# A nanobody against a DUF1236 protein

The target is a DUF1236 domain-containing protein from Hyphomicrobiales.

Target sequence: MIVESDVEPATVDFDINVGVAVPETVTLHPLPPRIIELVPAYRNYVYFILADGRIVIVEPSSHKVVYIIA

Starting nanobody, numbered sequentially along the chain: QVQLQESGGGLVQAGGSLRLSCAASGNGVRFQVAGWYRQAPGKERELVAGIDSIDITNYADSVKGRFTISRDNAKNTVYLQMNSLKPEDTAVYYCAVYAIGEGGYFKLTDYWGQGTQVTVSS

Modelled complex:
Amino acid sequence: MIVESDVEPATVDFDINVGVAVPETVTLHPLPPRIIELVPAYRNYVYFILADGRIVIVEPSSHKVVYIIA
Amino acid sequence: QVQLQESGGGLVQAGGSLRLSCAASGNGVRFQVAGWYRQAPGKERELVAGIDSIDITNYADSVKGRFTISRDNAKNTVYLQMNSLKPEDTAVYYCAVYAIGEGGYFKLTDYWGQGTQVTVSS
């Protein structure tokens, strides 16, 4: 099975770290269901991608970074 | 593009062990989420184990305590250590990874290996 996300990378002018709030100008996307199957800890979170290829996992209610996977 | 090569399958007696490997290759390849699935004859493909780039892991109930998923970032390789094997573990094992594709738009795309046969004799 192939799942693709057409996600345009975000450009941010600040350091991304766990616990940092993401500006509301960054578009956040739902995670593909198979990723949630593989890593259930990601359920209920959203994500965006940085231009350098890092994936930033975000809690939608607080807009804060929960995980950064590279 | 990402290419996956699975290895380590084979025939083993019940109670034995096997270690599966899934090596990812391609220009600049780095997988963010990876895992193992298996499919026995006449059955649907099922999750075995998952892992991400920060070592958060997940296991199917049927393999907990017997199988261990791990990764080696330097080699872009995911492993499945399979201990205390049972005849019910007989299946084709598939590696799956999610990686960012190249191009003007990053795409989070899954890639699948061709599978490796594991046969556990009673």

All structures and binding outcomes described here are computed, not measured.

## Candidate 1: F106V + K107R + T109V

In the binder's CDR3, F106 rests against target P9, I49 and A51, K107 forms salt bridges with target E4 and D6, and T109 grazes target V3. The mutations are predicted to leave binding about the same, so the starting design remains the baseline.

R107 keeps both salt bridges, while V106 loses target A51 and V109 meets target I2. These small changes may offset one another.

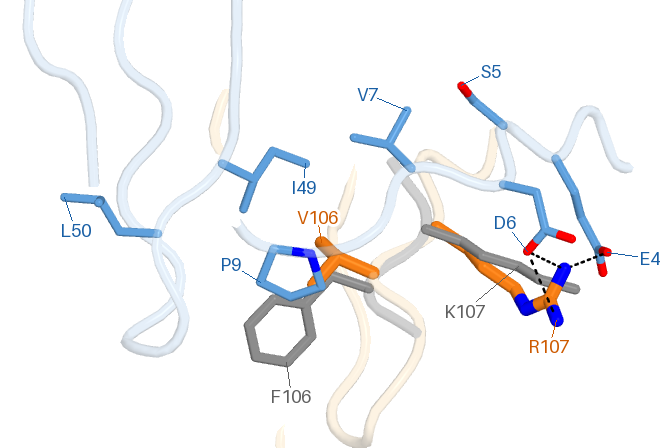
F106V and K107R near target E4, D6, P9 and I49, with old side chains gray, new ones orange and target residues blue. Here and below, any dashes link polar atoms that lie close in one sampled model; the text counts only contacts that most of the models share.

## Candidate 2: I54N + I100V + K107R

I54 in CDR2 lies against target Y67 and I69. In CDR3, I100 touches target I49 and I55, and K107 pairs with target E4 and D6. This candidate is expected to be a stronger binder and becomes the baseline.

N54 hydrogen-bonds to the target backbone at I68, and binder Q32 gains similar bonds to target G53 and I69. V100 keeps its hydrophobic partners, while R107 bridges only to target D6. Satisfying backbone groups on the target's strands plausibly helps, though no mutation is isolated.

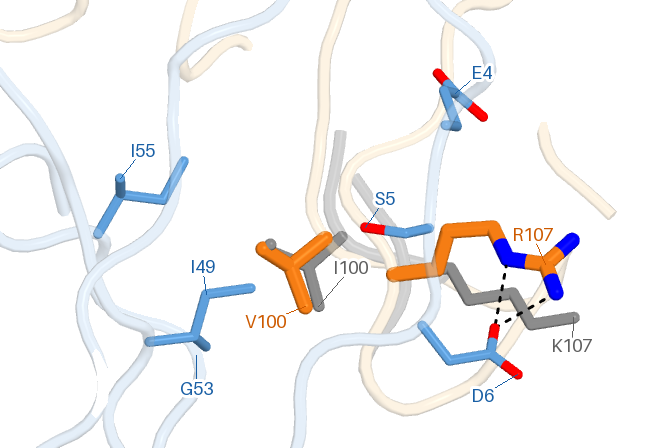
K107R and I100V with target E4, D6, I49 and I55.

## Candidate 3: S53M + N58T

In CDR2, S53 hydrogen-bonds to the backbone of the target's last residue, A70, while N58 bonds to the backbone of target E37 and touches target P40. The pair is predicted to weaken binding greatly and is dropped.

M53 trades its hydrogen bond for contact with target I69, and T58 shifts its bond to target L38. Binder Q32 loses both backbone bonds, suggesting a disturbed polar network around the target's C terminus.

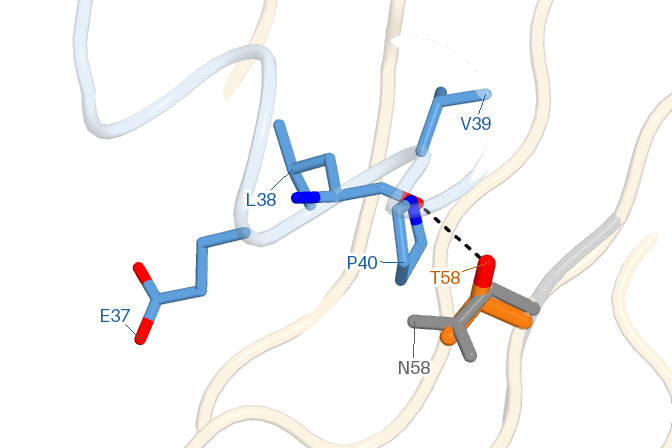
N58T beside target E37, L38, V39 and P40.

## Candidate 4: S53N + R107N

S53 bonds to the backbone of target A70, and R107 pairs with target D6. Predicted binding is essentially unchanged, and the baseline stays.

N53 preserves the backbone bond, so a compact polar residue appears acceptable here. N107 gives up the salt bridge and touches target S5; a new hydrogen bond from binder N54 to target Y42 may compensate.

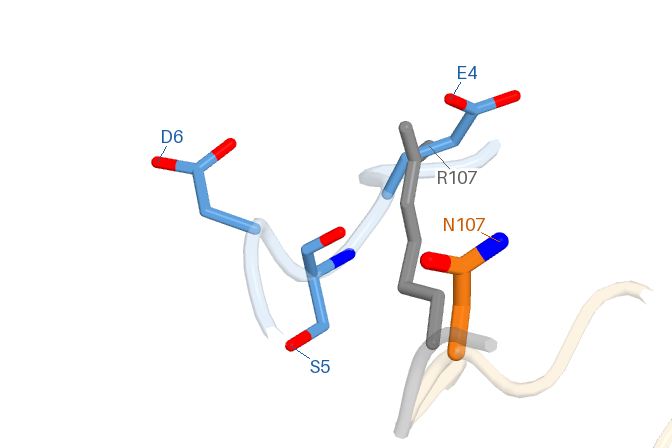
R107N alongside target E4, S5 and D6.

## Candidate 5: F106G + D110E

In CDR3, F106 touches target P9, while D110 sits near the like charge of target E4. Together the mutations are predicted to strengthen binding, and both are carried forward.

E110 forms a salt bridge with target R34 and a backbone-to-backbone hydrogen bond with target V3. Its extra methylene may let the carboxylate exchange repulsion for attraction. G106 only brushes target P9, but its flexibility could help the loop settle.

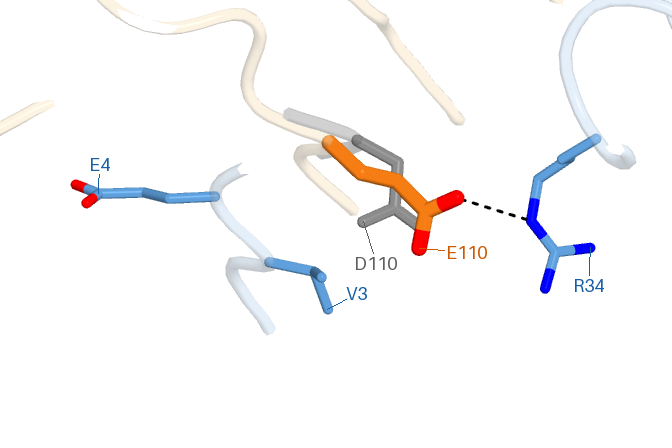
D110E among target V3, E4 and R34.

## Candidate 6: Q32Y + N58F + R107Q

Q32 in CDR1 bonds to the target backbone at G53 and I69, as N58 does at target E37. R107 now forms its salt bridge with target E8. The candidate is expected to be a weaker binder and is set aside.

Y32 keeps only the bond to target G53, F58 touches target P40 without a hydrogen bond, and neutral Q107 loses the salt bridge. Aromatic bulk apparently does not repay these polar losses.

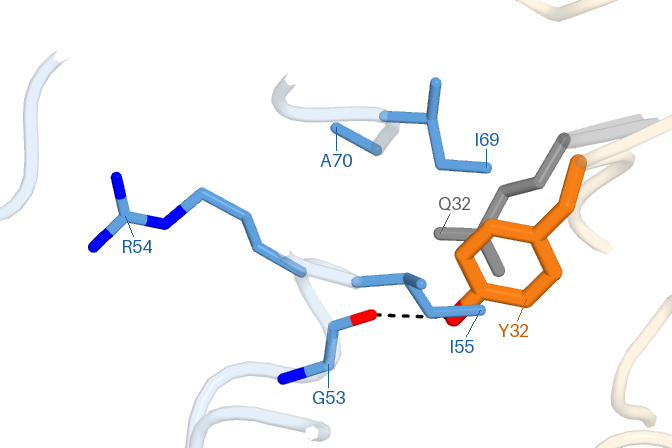
Q32Y with target G53, I55, I69 and A70.

## Candidate 7: Q32N + R107K

Besides its backbone bonds, Q32 nestles against target I55, I69 and A70. R107 touches target D6 and pairs with target E8. These conservative mutations are predicted to weaken binding, so the baseline holds.

N32 bonds to the target backbone at G53, I69 and A70 but packs less widely. K107 touches target E4 without a salt bridge, suggesting that arginine's reach and shape matter in this baseline, beyond its charge.

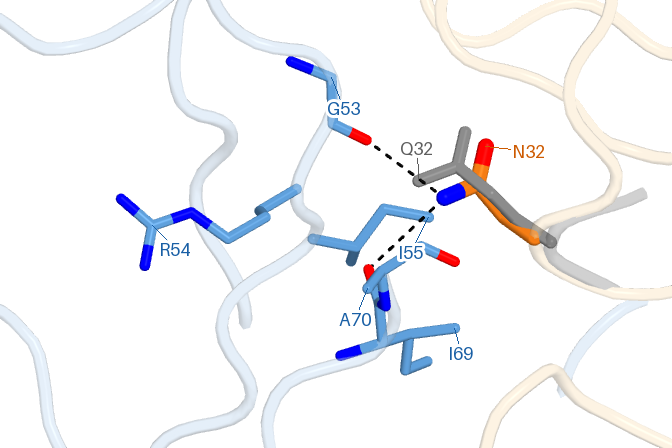
Q32N near target G53, I55, I69 and A70.

## Candidate 8: L108Y + Y111F

In CDR3, L108 lies against target P32 and Y47 while its backbone bonds to target S5. Y111 touches target I2. A weaker binder is expected, and neither mutation is kept.

F111 retains its contact. Y108 meets target I35 but loses target Y47 and part of the bonding to target S5, and binder R107 switches from target E8 to E4. The bulkier side chain may displace the loop.

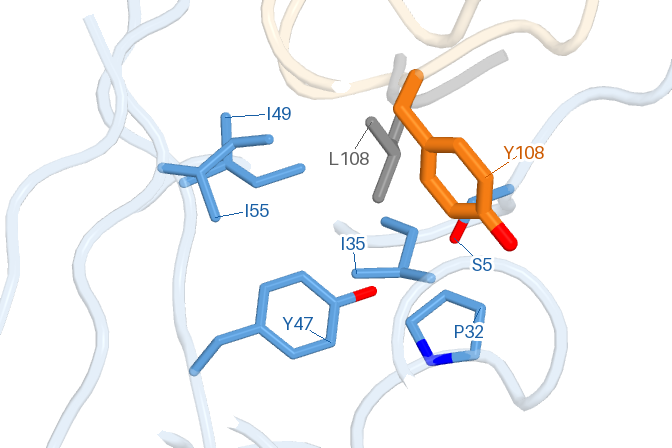
L108Y among target S5, P32, I35 and Y47.

## Candidate 9: S53Y + T109V

S53 bonds to the backbone of target A70, and T109 leans on target E4. The combination is predicted to weaken binding sharply and is discarded.

V109 keeps its contact, but Y53 lies against target I69 and A70 without the hydrogen bond. As with methionine here, binder Q32 loses both backbone bonds, making bulk at position 53 the likely problem.

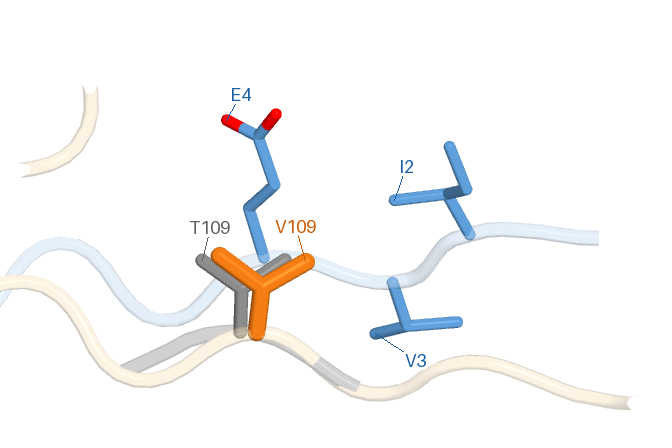
T109V beside target I2, V3 and E4.

## Candidate 10: G35R + G106D

G35 in CDR1 makes only glancing contact with target L38, as G106 does with target P9. This candidate is expected to be a far weaker binder, leaving the baseline in place.

No reliable bound structure emerges, so contacts cannot explain the result. Arginine may not fit beside the target helix, and aspartate could be repelled by the target's acidic N-terminal segment.

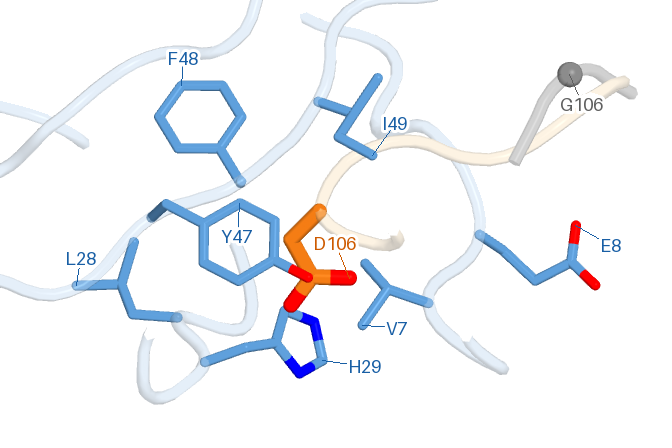
G106D laid onto the baseline's pose, near target V7, E8, Y47 and I49.

## Candidate 11: Q32N + T109V

Q32 bonds to the target backbone at G53 and I69, and T109 touches target E4. Binding is predicted to stay about level, and the baseline is retained.

N32 again trades some packing for a bond to target A70, while V109 maintains its contact. Both seem tolerable, which points to R107K as the likelier liability in candidate 7.

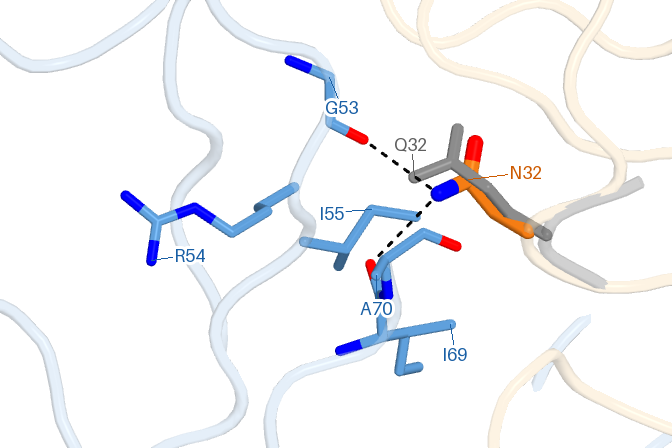
Q32N shown with target G53, R54, I55, I69 and A70.

## Candidate 12: Q32N + R107S

Q32 links the backbones of target G53 and I69, while R107 pairs with target E8. A much weaker binder is expected, and the pair is rejected.

S107 only skims target D6 and V7, and this time N32 makes no backbone bonds. Comparison with candidate 11 implicates the loss of arginine, perhaps compounded by the looser hold of CDR1.

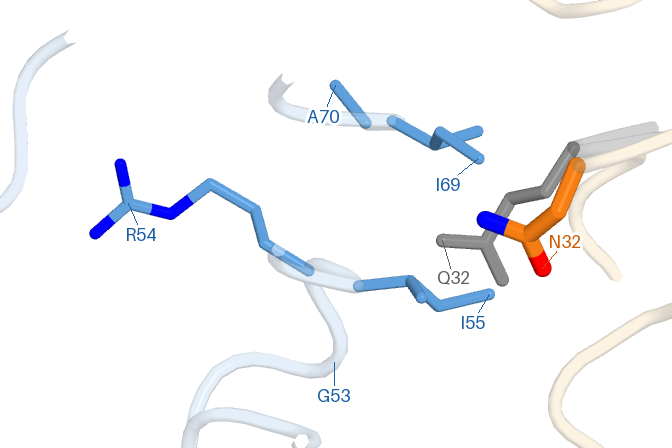
Q32N and neighboring target G53, I55, I69 and A70.

## Candidate 13: N54Q + T109N

N54 hydrogen-bonds to target Y42 and the backbone of target I68, and T109 contacts target E4. The mutations are predicted to weaken binding greatly and are not adopted.

N109 adds a bond to the backbone of target S5, but Q54 loses target Y42, and binder Q32 loses its bond to target I69. The longer amide at 54 may push the neighboring loops out of register, though N109 could share responsibility.

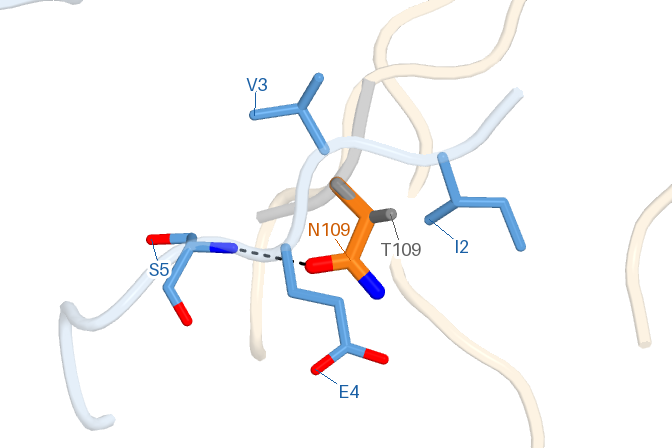
T109N along target I2, V3, E4 and S5.

## Candidate 14: G50R + L108W

G50 in CDR2 grazes target L38, and L108 sits against target P32 and Y47. The result is expected to be a far weaker binder, so the baseline stands.

The modelled complex is too uncertain to assign contacts. Crowding is plausible, since both side chains grow considerably, echoing candidates 8 and 10.

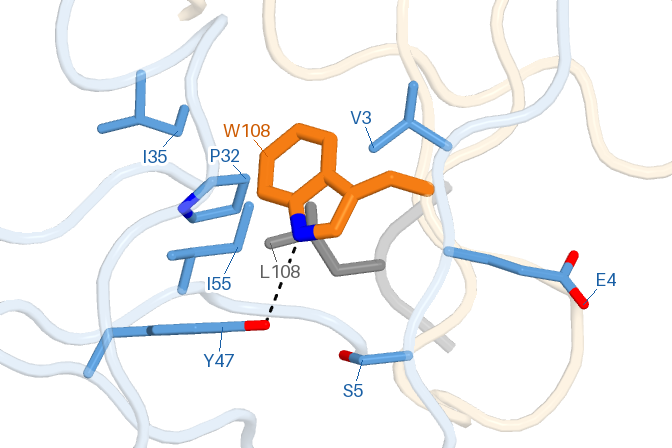
L108W laid onto the baseline's pose, among target S5, P32, I35 and Y47.

## Candidate 15: I56L + G104P

I56 in CDR2 contacts target V39, Y42 and Y67, whereas G104 in CDR3 has no persistent partner. This pair is predicted to strengthen binding and enters the baseline.

L56 keeps the same partners, and P104 lightly touches target P9 and A51. Binder G103 gains a backbone-to-backbone bond with target A51, and binder D52 meets target V39. Proline may preorganize the loop and leucine may refine the fit, but their contributions cannot be separated.

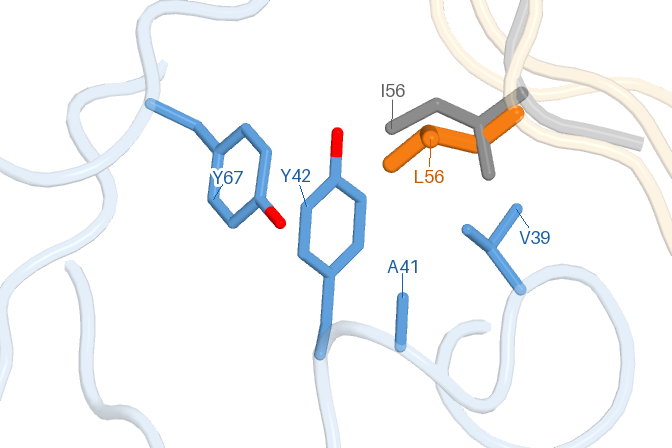
I56L with target V39, A41, Y42 and Y67.

## Candidate 16: G50S + S53P

In CDR2, G50 brushes target L38, and S53 bonds to the backbone of target A70. The mutations are predicted to weaken binding severely, and neither is retained.

There is no dependable model of the contacts. Proline removes both the hydroxyl and the backbone NH at 53, and even serine may be too large at 50.

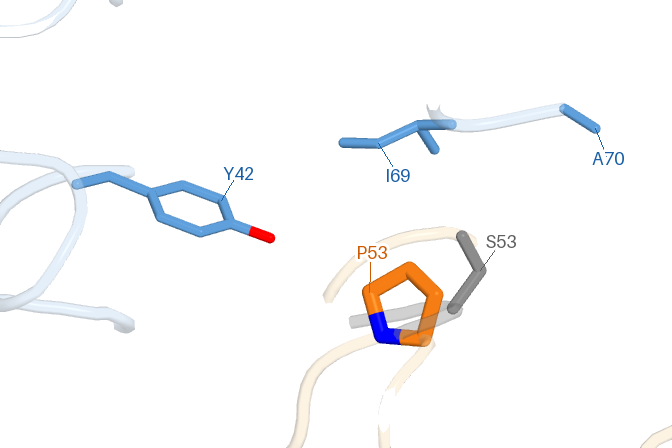
S53P near target Y42, I69 and A70.

## Candidate 17: R107S + T109V

R107 lies along target D6 and E8, forming a salt bridge with the latter, while T109 touches target E4. This candidate is expected to be a weaker binder and does not replace the baseline.

Both new side chains make only faint contact, and binder N54 and L56 lose target Y42. Since T109V appears tolerated in candidates 1 and 11, the missing arginine is the likelier cause.

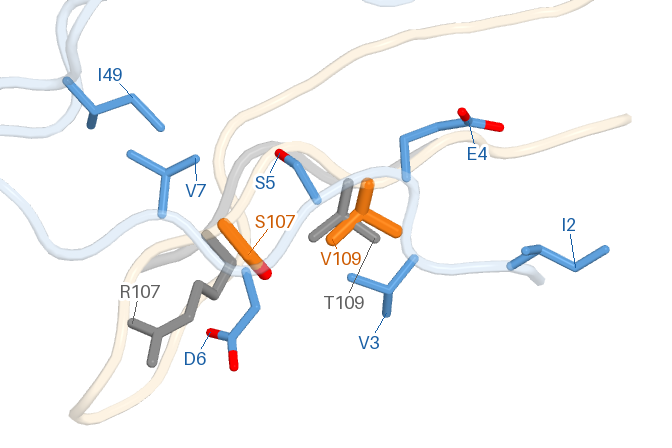
R107S and T109V beside target I2 through V7 and I49.

## The final design

The best design comes from candidate 15 and carries I54N + I56L + I100V + G104P + F106G + K107R + D110E. It is expected to be a far stronger binder than the starting nanobody.

Final sequence: QVQLQESGGGLVQAGGSLRLSCAASGNGVRFQVAGWYRQAPGKERELVAGIDSNDLTNYADSVKGRFTISRDNAKNTVYLQMNSLKPEDTAVYYCAVYAVGEGPYGRLTEYWGQGTQVTVSS

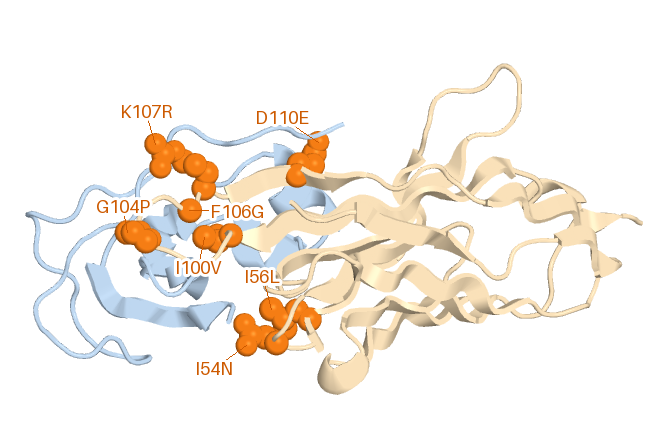
The final complex, with the target pale blue, the binder pale orange and side chains that differ from the start as orange spheres.

## What this target wants

Around the target's C terminus, the predictions favor binder side chains that hydrogen-bond to backbone: an amide at 32, a compact polar residue at 53 and asparagine at 54. Asparagine at 58 does the same job at target E37.

Along the target's acidic N-terminal segment, they favor backbone pairing through binder 108 and 110, with arginine at 107 reaching target E8 and glutamate at 110 reaching across to target R34. Moderate aliphatic side chains at binder 56, 100 and 108 cover hydrophobic patches, while the unvaried binder Y37 and Y98 meet the target helix around L38. Proline at 104 and glycine at 106 appear to suit CDR3, although each arrives with another mutation.

The predictions disfavor combinations that put bulk or proline at binder 53, lengthen 54, replace the glycines at 35 or 50, place a large aromatic at 108, or remove R107 once it pairs with target E8.